The target is a nucleotidyltransferase substrate-binding protein from Gammaproteobacteria, possibly a single domain of it.

Target sequence: MLDFSSLKAGINSLQESIEVISRYTQANPSKDTPEFRTFRAGVIQNFEFTYELSWKAMRAWLAENLGKTTVDGITRKELFRLAAEHKLIDNVEPWFEYHYQRNQTSHTYEEKTAVEVYSVVNDFLQHSKKLSSRLNEKND

Starting minibinder sequence: MKDKKELLKRAKRFLKILRKFLDEMEDNGDDGDDGNDDIVKIIDKFFRKQIKHFEEFMKFLEKQ

In silico complex, binder last:
């Protein structure tokens, strides 16, 4: 019915990017290397793209089950509230935070923004895994 | 619309970075390194997987 394979691939890619930077820093504690900066960029880009895949998957499920007009023109916060109402996610507040962090990466490449994204990526990974699982369970 | 074009641009930029890094690693791959062989292989595999993933992501975006 709906195809969520892109979201699943994004979640896997994000998880790998987090694992790789963790392994690198254990072997190479210096964070002042081109390798570290590239892995950090990878985590940020994977966060951005998996976040986009996540809310688009929510929108697709909601449009299919409630009608396209229900999701036309709604804000991202309204989308997350509907997703929570239909038990695609448990709590809107983490997703409001992910939306905020995603917007910050669009406006700057500064190291401070990268650090702030790091503060949420592990929680985001877990919440996106739950979302993917629920979308598959409800995809009938 | 604007999000799609911006995301494609960011994906293309990141792909360029990854490909450049792989090219540099291949040029240095004849050094016969011993101590960090596993980490170099992990980096190479990761970057190749990232390239494939982001190419598929761009295809997904174009269908939107």
């Amino acid at each position: 019915m709906l195809d969520f394979s892109s979201l699943k691939a994004g979640i896997n890619s994000l998880q790998e990017s987090i694992e790789v930077i963790s392994r690198y820093t254990q072997a190479n504690p210096s964070k002042d290397t081109p390798e570290f900066r590239t892995f950090r960029a990878g985590v940020i880009q994977n966060f951005e793209f998996t976040y986009e895949l996540s809310w688009k998957a929510m929108r697709a499920w909601l449009a299919e089950n409630l009608g396209k007009t229900t999701v036309d023109g709604i804000t991202r916060k309204e989308l997350f509230r509907l997703a929570a109402e239909h038990k695609l996610i448990d709590n809107v507040e983490p997703w409001f935070e992910y939306h905020y962090q995603r917007n910050q990466t669009s406006h700057t490449y500064e190291e401070k923004t990268a650090v702030e994204v790091y503060s949420v990526v592990n929680d985001f990974l877990q919440h996106s895994k739950k979302l993917s699982s629920r979308l598959n369970e409800k995809n009938d | 619309m604007k999000d799609k074009k911006e995301l494609l641009k960011r994906a293309k930029r990141f792909l360029k970075i990854l490909r450049k890094f792989l090219d540099e690693m291949e040029d240095n791959g004849d050094d016969g390194d011993d101590g960090n062989d596993d980490i170099v292989k992990i980096i190479d595999k990761f970057f190749r997987k990232q390239i494939k993933h982001f190419e598929e992501f761009m295809k997904f975006l174009e269908k939107q």

All structures and effects on binding come from computational predictions of the interface, not from measurements.

The first step changes the binder's leucine 61 to lysine, on its second helix, where the leucine only grazes target Lys56. The variant ranks lower, and the starting design remains the running best. No reliable pose is predicted for it. Repulsion between the two lysines is a possible cause, since the substitution brings a positive charge near another.

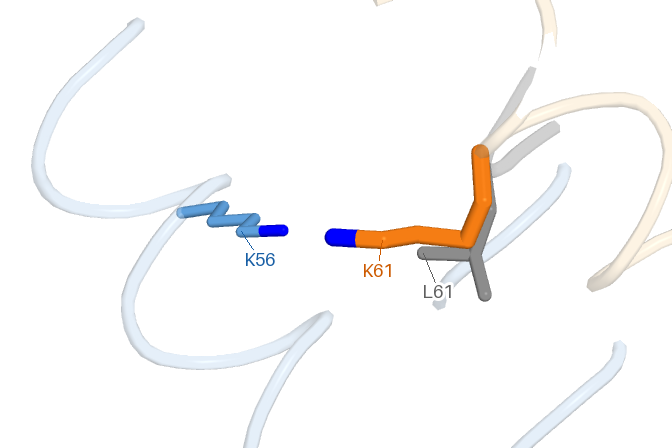
Leucine 61 to lysine beside target Lys56, with the old side chain in gray, the new one in orange and target residues in blue. Here and below, any dashes link polar atoms that lie close in one sampled model; the text follows the consensus of the predictions, so the two can differ.

The next step combines arginine 13 to glutamine with phenylalanine 46 to aspartate. On the first helix, Arg13 hydrogen-bonds to target Tyr109; on the second, Phe46 rests against target Glu16, Ser17, Val20 and Phe39. Computed binding goes down, and the pair is dropped. The placement of the binder is uncertain. Aspartate would put a negative charge near Glu16 and leave Val20 and Phe39 less covered, although either substitution could be responsible.

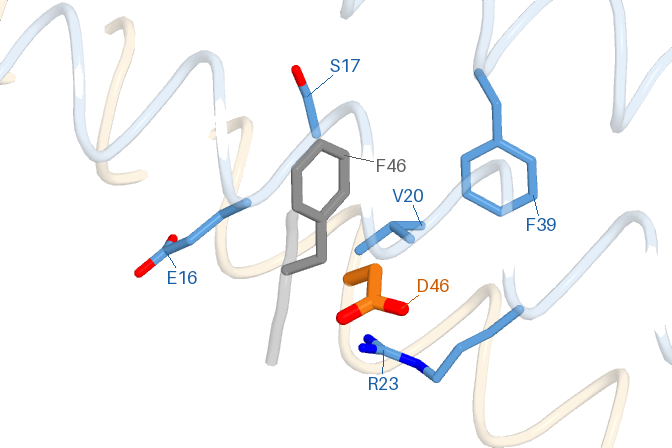
Phenylalanine 46 to aspartate, with target Glu16, Ser17, Val20, Arg23 and Phe39.

Alanine 11 to tyrosine alters a first-helix position whose methyl group lies against target Phe49. This is expected to hurt binding and is not kept. No dependable complex emerges, perhaps because a space that suits a methyl group cannot hold a phenol ring.

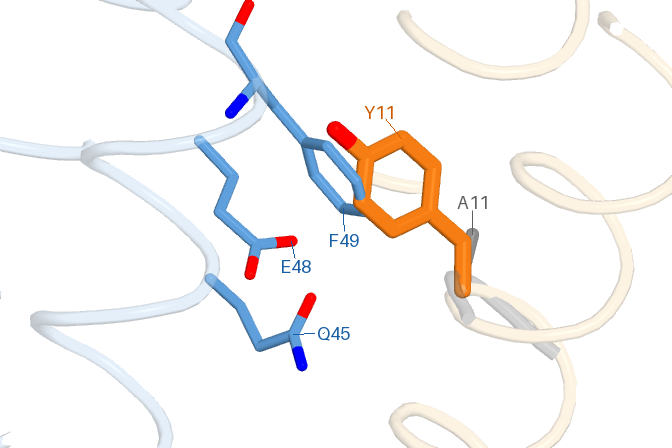
Alanine 11 to tyrosine, overlaid on the earlier design's pose, with target Gln45, Glu48 and Phe49.

Alanine 11 to methionine is then paired with phenylalanine 46 to leucine, changing both the contact with target Phe49 and the ring that covers target Val20 and Phe39. The combination is computed to be unfavorable and is set aside. Its pose is unresolved. Both new residues are hydrophobic, so shape is the likelier problem: methionine may crowd its site, or leucine may fill its own less well.

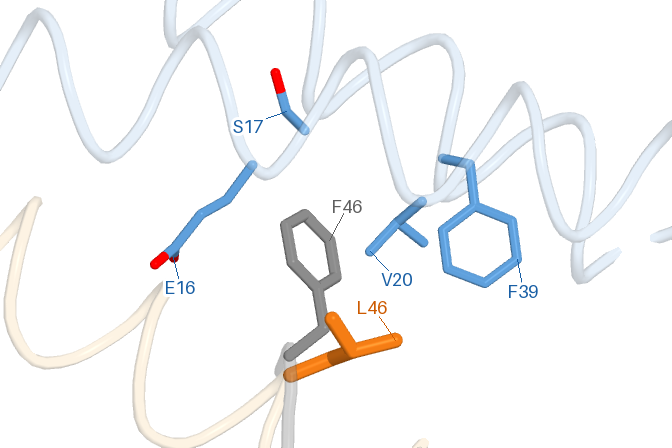
Phenylalanine 46 to leucine, overlaid on the earlier design's pose, with target Glu16, Ser17, Val20 and Phe39.

Phenylalanine 46 to asparagine, made alone, replaces the ring lying across target Glu16, Ser17, Val20 and Phe39 with a small amide. It ranks below the running best. The model cannot place this variant with confidence, and a short polar group is plausibly too little to cover a partly hydrophobic patch.

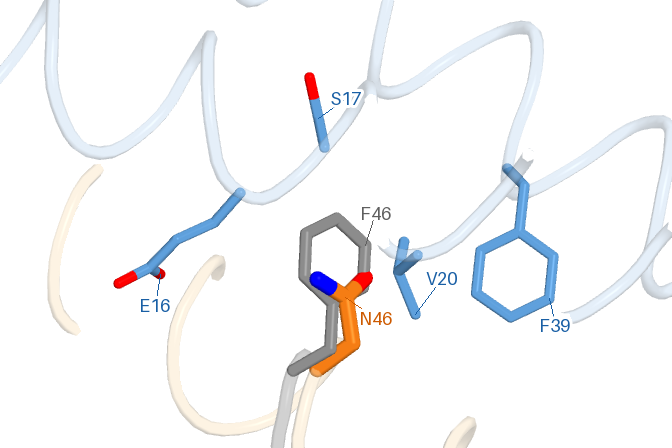
Phenylalanine 46 to asparagine, with target Glu16, Ser17, Val20 and Phe39.

One turn along the second helix, glutamine 50 to threonine changes a residue that hydrogen-bonds to both Ser13 and Asn46 of the target. Computed binding falls, so the glutamine stays. There is no trustworthy pose to inspect, but threonine is probably too short to reach both partners.

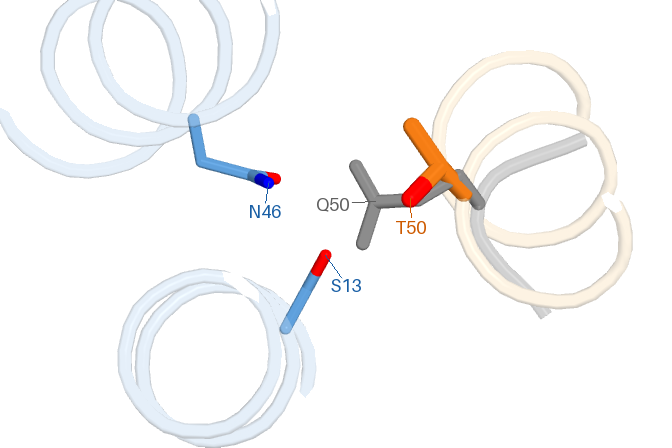
Glutamine 50 to threonine, with target Ser13 and Asn46.

The following step makes two substitutions, lysine 49 to tyrosine and glutamine 64 to aspartate. Lys49 forms a salt bridge with target Glu16, while Gln64, at the binder's C-terminus, only brushes target Lys56. Together they are expected to hurt, and neither is retained. The binding mode is left uncertain. Losing the salt bridge is the more obvious explanation, though the two effects are not separated.

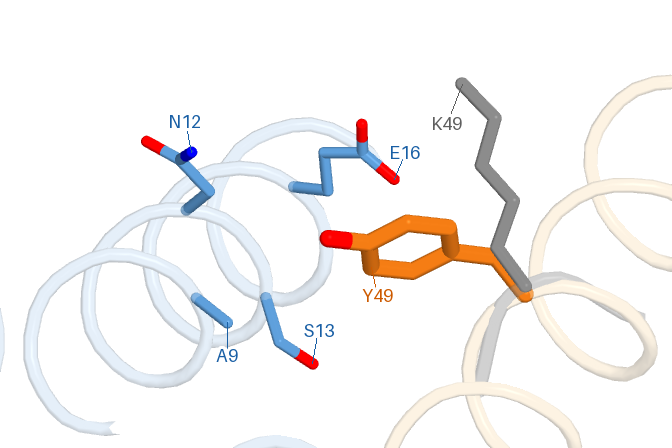
Lysine 49 to tyrosine, with target Ala9, Asn12, Ser13 and Glu16.

Phenylalanine 46 to tyrosine adds a hydroxyl to the ring that sits on target Glu16, Ser17, Val20 and Phe39. Computed binding is essentially unchanged, and the running best keeps its phenylalanine. Tyrosine contacts the same four residues. Set beside the asparagine result, this suggests that the ring matters and that a polar group on its edge is tolerated.

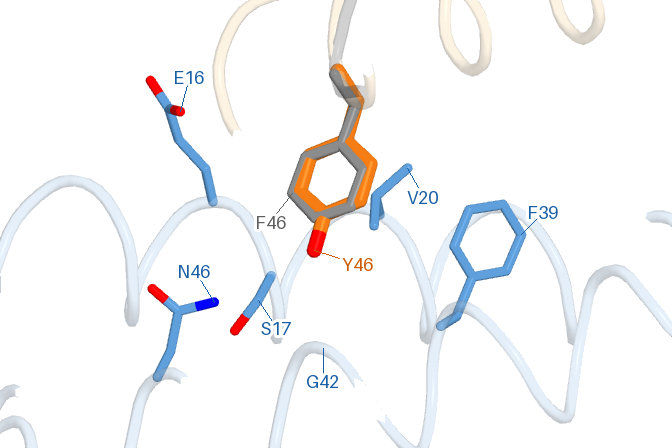
Phenylalanine 46 to tyrosine, with target Glu16, Ser17, Val20, Phe39, Gly42 and Asn46.

Alanine 11 to arginine puts a long, charged side chain in place of the methyl group touching target Phe49. The substitution is computed to be unfavorable and is discarded. No convincing pose results. As with tyrosine here, bulk is the likely obstacle, and burying a charge could add to the cost.

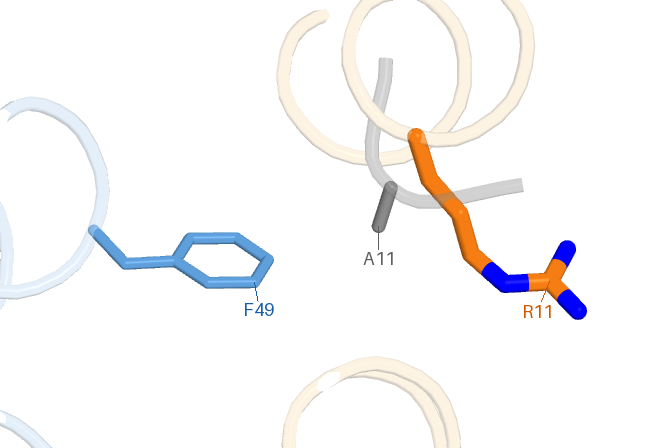
Alanine 11 to arginine, with target Phe49.

Next come alanine 11 to isoleucine and phenylalanine 21 to isoleucine, both on the first helix. Ala11 meets target Phe49, and Phe21 lies on target Pro34, Glu35 and Thr38. This variant ranks lower, leaving the starting design in place. Its complex is poorly defined. Crowding at position 11 would agree with the earlier steps, but the change at 21 may also contribute.

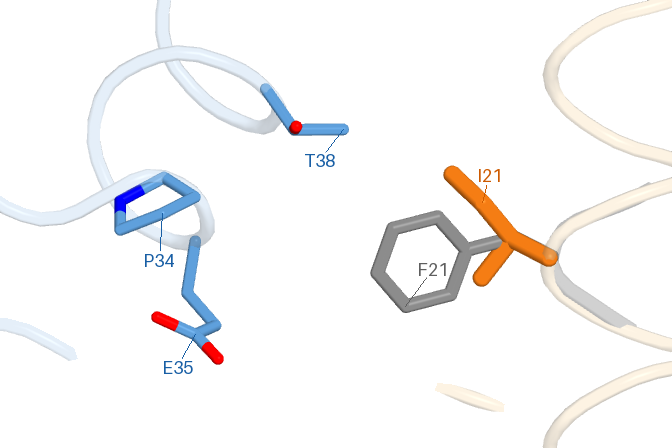
Phenylalanine 21 to isoleucine, with target Pro34, Glu35 and Thr38.

Phenylalanine 14 to threonine and phenylalanine 54 to tyrosine alter one ring on each helix. Phe14 covers target Ala41, Gly42 and Gln45, and Phe54 sits against target Gln45, Asn46 and Phe49. Predicted binding goes down, and both phenylalanines are retained. The model settles on no clear pose. Threonine may leave a gap above the small Ala41 and Gly42, or the tyrosine hydroxyl may be buried without a partner.

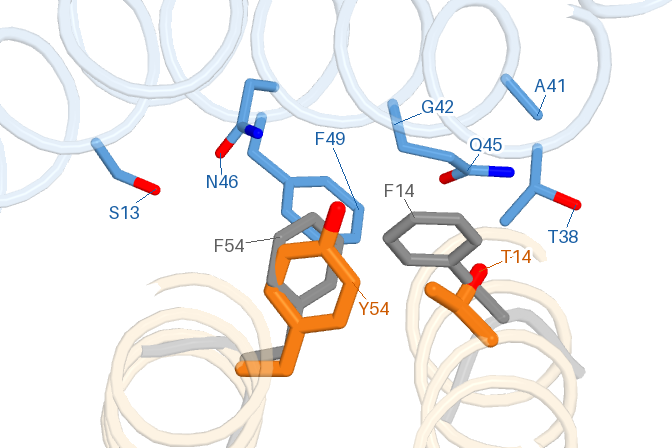
Phenylalanine 54 to tyrosine and phenylalanine 14 to threonine, with target residues including Ala41, Gly42, Gln45, Asn46 and Phe49.

Glutamine 50 to arginine is tried together with glutamine 64 to tryptophan. The former glutamine bridges target Ser13 and Asn46, and the latter has only marginal contact with target Lys56. The pair ranks lower and is not carried forward. Again the pose is unreliable. Arginine may be too long for the site where threonine seemed too short, although the tryptophan cannot be excluded as a cause.

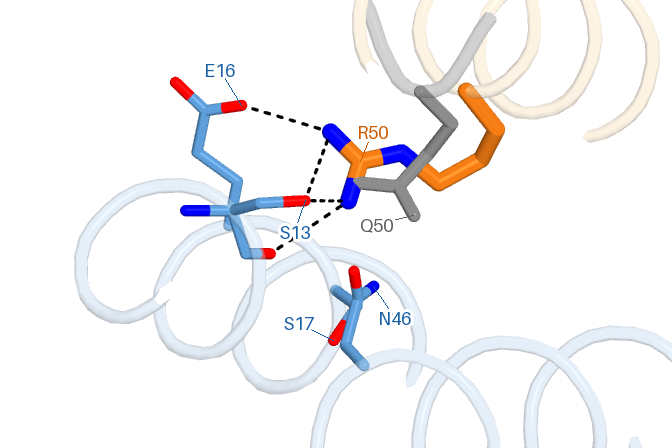
Glutamine 50 to arginine, with target Ser13, Glu16, Ser17 and Asn46.

Isoleucine 17 to leucine and phenylalanine 21 to leucine change successive turns of the first helix. Ile17 scarcely reaches target Thr38, whereas Phe21 contacts target Pro34, Glu35 and Thr38. Computed binding goes up, and this design becomes the running best. Both leucines now pack against Thr38, with Leu21 touching less of the target than the ring did. Two helix-favoring side chains may fit around the threonine more comfortably, but neither can be credited alone.

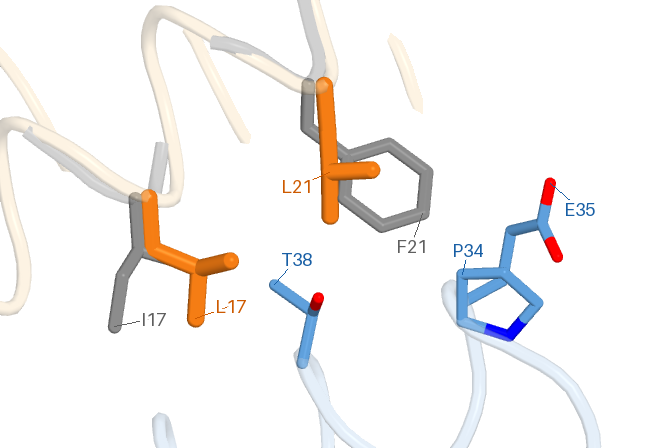
Phenylalanine 21 to leucine and isoleucine 17 to leucine, with target Pro34, Glu35 and Thr38.

On that background, leucine 18 to valine shortens a neighboring residue that has only glancing contact with target Thr38. The substitution is expected to help and joins the running best. Valine is just as peripheral, but binder Arg10 gains packing against target Glu48 and binder Leu21 against target Glu35, while Leu17 loses its packing on Thr38. The valine's own contacts do not explain the gain, which may reflect a small shift in how the helix sits.

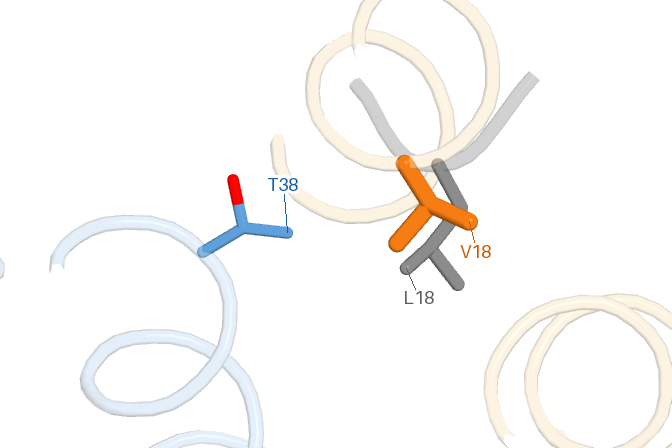
Leucine 18 to valine, with target Thr38.

Arginine 10 to histidine changes a well-connected first-helix residue. The arginine forms a salt bridge with target Glu48, packs against it and target Tyr109, and hydrogen-bonds to the backbone of target Thr105. The variant ranks higher and takes over as the running best. His10 hydrogen-bonds to Glu48 and packs against Glu48 and Ser106. Elsewhere, binder Leu7 gains contact with target Glu48, binder Arg13 recovers its hydrogen bond to target Tyr109, and binder Ile43 meets target Glu35. The compact ring may preserve a polar link to Glu48 while giving its neighbors room to settle.

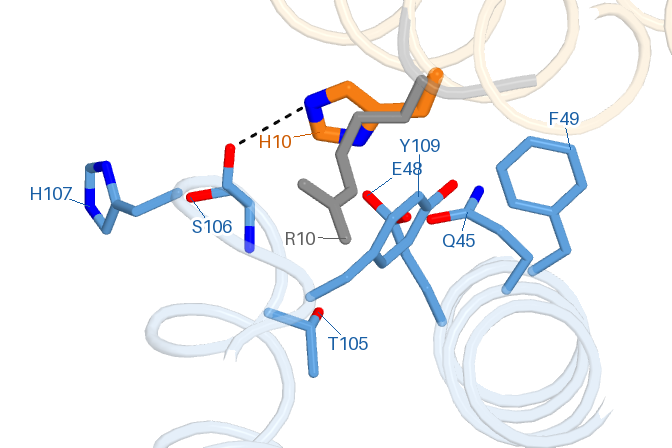
Arginine 10 to histidine, with target residues including Glu48, Thr105, Ser106 and Tyr109.

Alanine 11 to glycine removes the methyl group that rests on target Phe49. Computed binding drops sharply, and the alanine is kept. No credible pose is obtained. Glycine probably both leaves a cavity and weakens the helix. Since larger residues also rank lower, this position appears to need a side chain of just alanine's size.

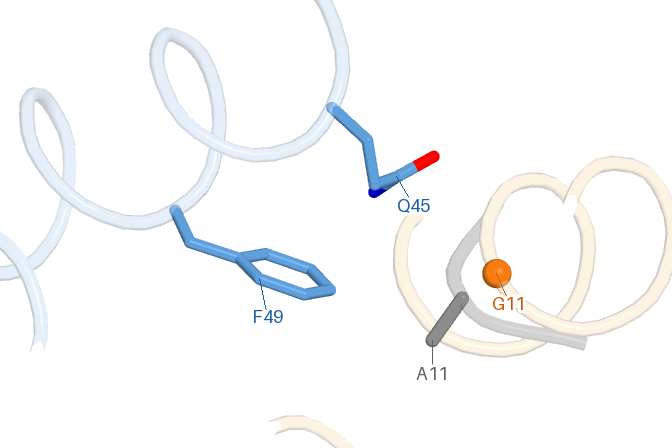
Alanine 11 to glycine, with target Gln45 and Phe49.

Phenylalanine 46 to histidine places a smaller, polar ring at the position facing target Glu16, Ser17, Val20 and Phe39. The variant ranks about level with the running best and is not adopted. Histidine keeps all four contacts and adds a hydrogen bond to Glu16, which may offset its smaller hydrophobic surface. A flat ring seems to be the common requirement, as the aspartate, leucine and asparagine variants all lacked one.

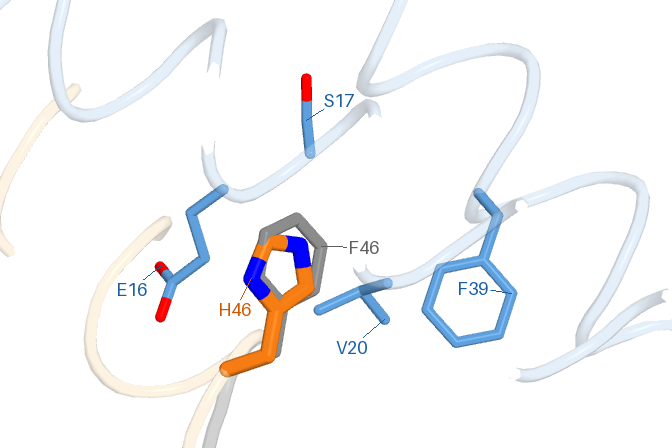
Phenylalanine 46 to histidine, with target Glu16, Ser17, Val20 and Phe39.

Isoleucine 39 to leucine and phenylalanine 47 to leucine both fall on the second helix. In the running best, Ile39 packs against target Tyr24, and Phe47 against target Thr38 and Phe39. The pair is computed to be favorable and is carried forward. Yet Leu39 only skims target Ala27 and Asn28, and Leu47 retains just light contact with Thr38 and Phe39. Binder Leu21 also loses contact with target Pro34, and binder Ile43 with target Tyr24 and Glu35. These contacts do not account for the improvement; better packing within the binder is one possibility.

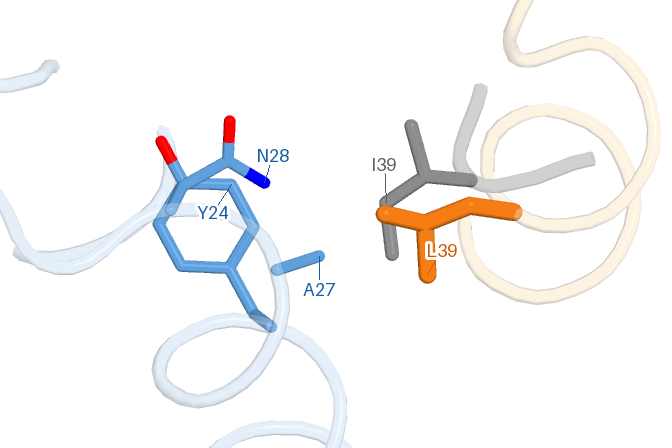
Isoleucine 39 to leucine, with target Tyr24, Ala27 and Asn28.

This design is the best overall, ranking far above the start with a confidently predicted interface. It carries six substitutions: arginine 10 to histidine, isoleucine 17 to leucine, leucine 18 to valine, phenylalanine 21 to leucine, isoleucine 39 to leucine and phenylalanine 47 to leucine.

Final sequence: MKDKKELLKHAKRFLKLVRKLLDEMEDNGDDGDDGNDDLVKIIDKFLRKQIKHFEEFMKFLEKQ

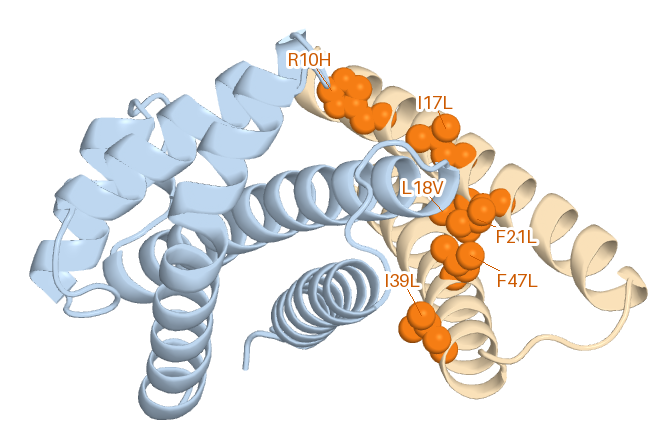
The whole final complex, with the target in pale blue, the binder in pale orange and the side chains that differ from the start as orange spheres.

Against this target, the predictions favor two helices with a closely fitted hydrophobic center. Binder Leu7, Ala11, Phe54 and Phe57 gather around target Phe49, binder Phe14 covers target Ala41, Gly42 and Gln45, and binder Phe57 and Phe60 meet target Leu53. Of these, position 11 is the best tested, and it favors alanine over both glycine and bulkier residues. Position 46 calls for an aromatic ring over target Val20 and Phe39, with phenylalanine, tyrosine and histidine faring similarly.

Among the polar contacts, the predictions favor glutamine at 50 to bridge target Ser13 and Asn46, and histidine over arginine at 10 beside target Glu48. The links from binder Lys49 to target Glu16 and from binder Arg13 to target Tyr109 appear worth keeping, though each was replaced only as part of a pair. Toward target Thr38 and the nearby edge of the site, medium-sized aliphatic residues are preferred: valine at 18, and leucines at 17 and 21 and at 39 and 47, judged as pairs. The changes to avoid, by these predictions, are resizing Ala11, removing the ring at 46, shortening Gln50 and placing a lysine at 61 near target Lys56.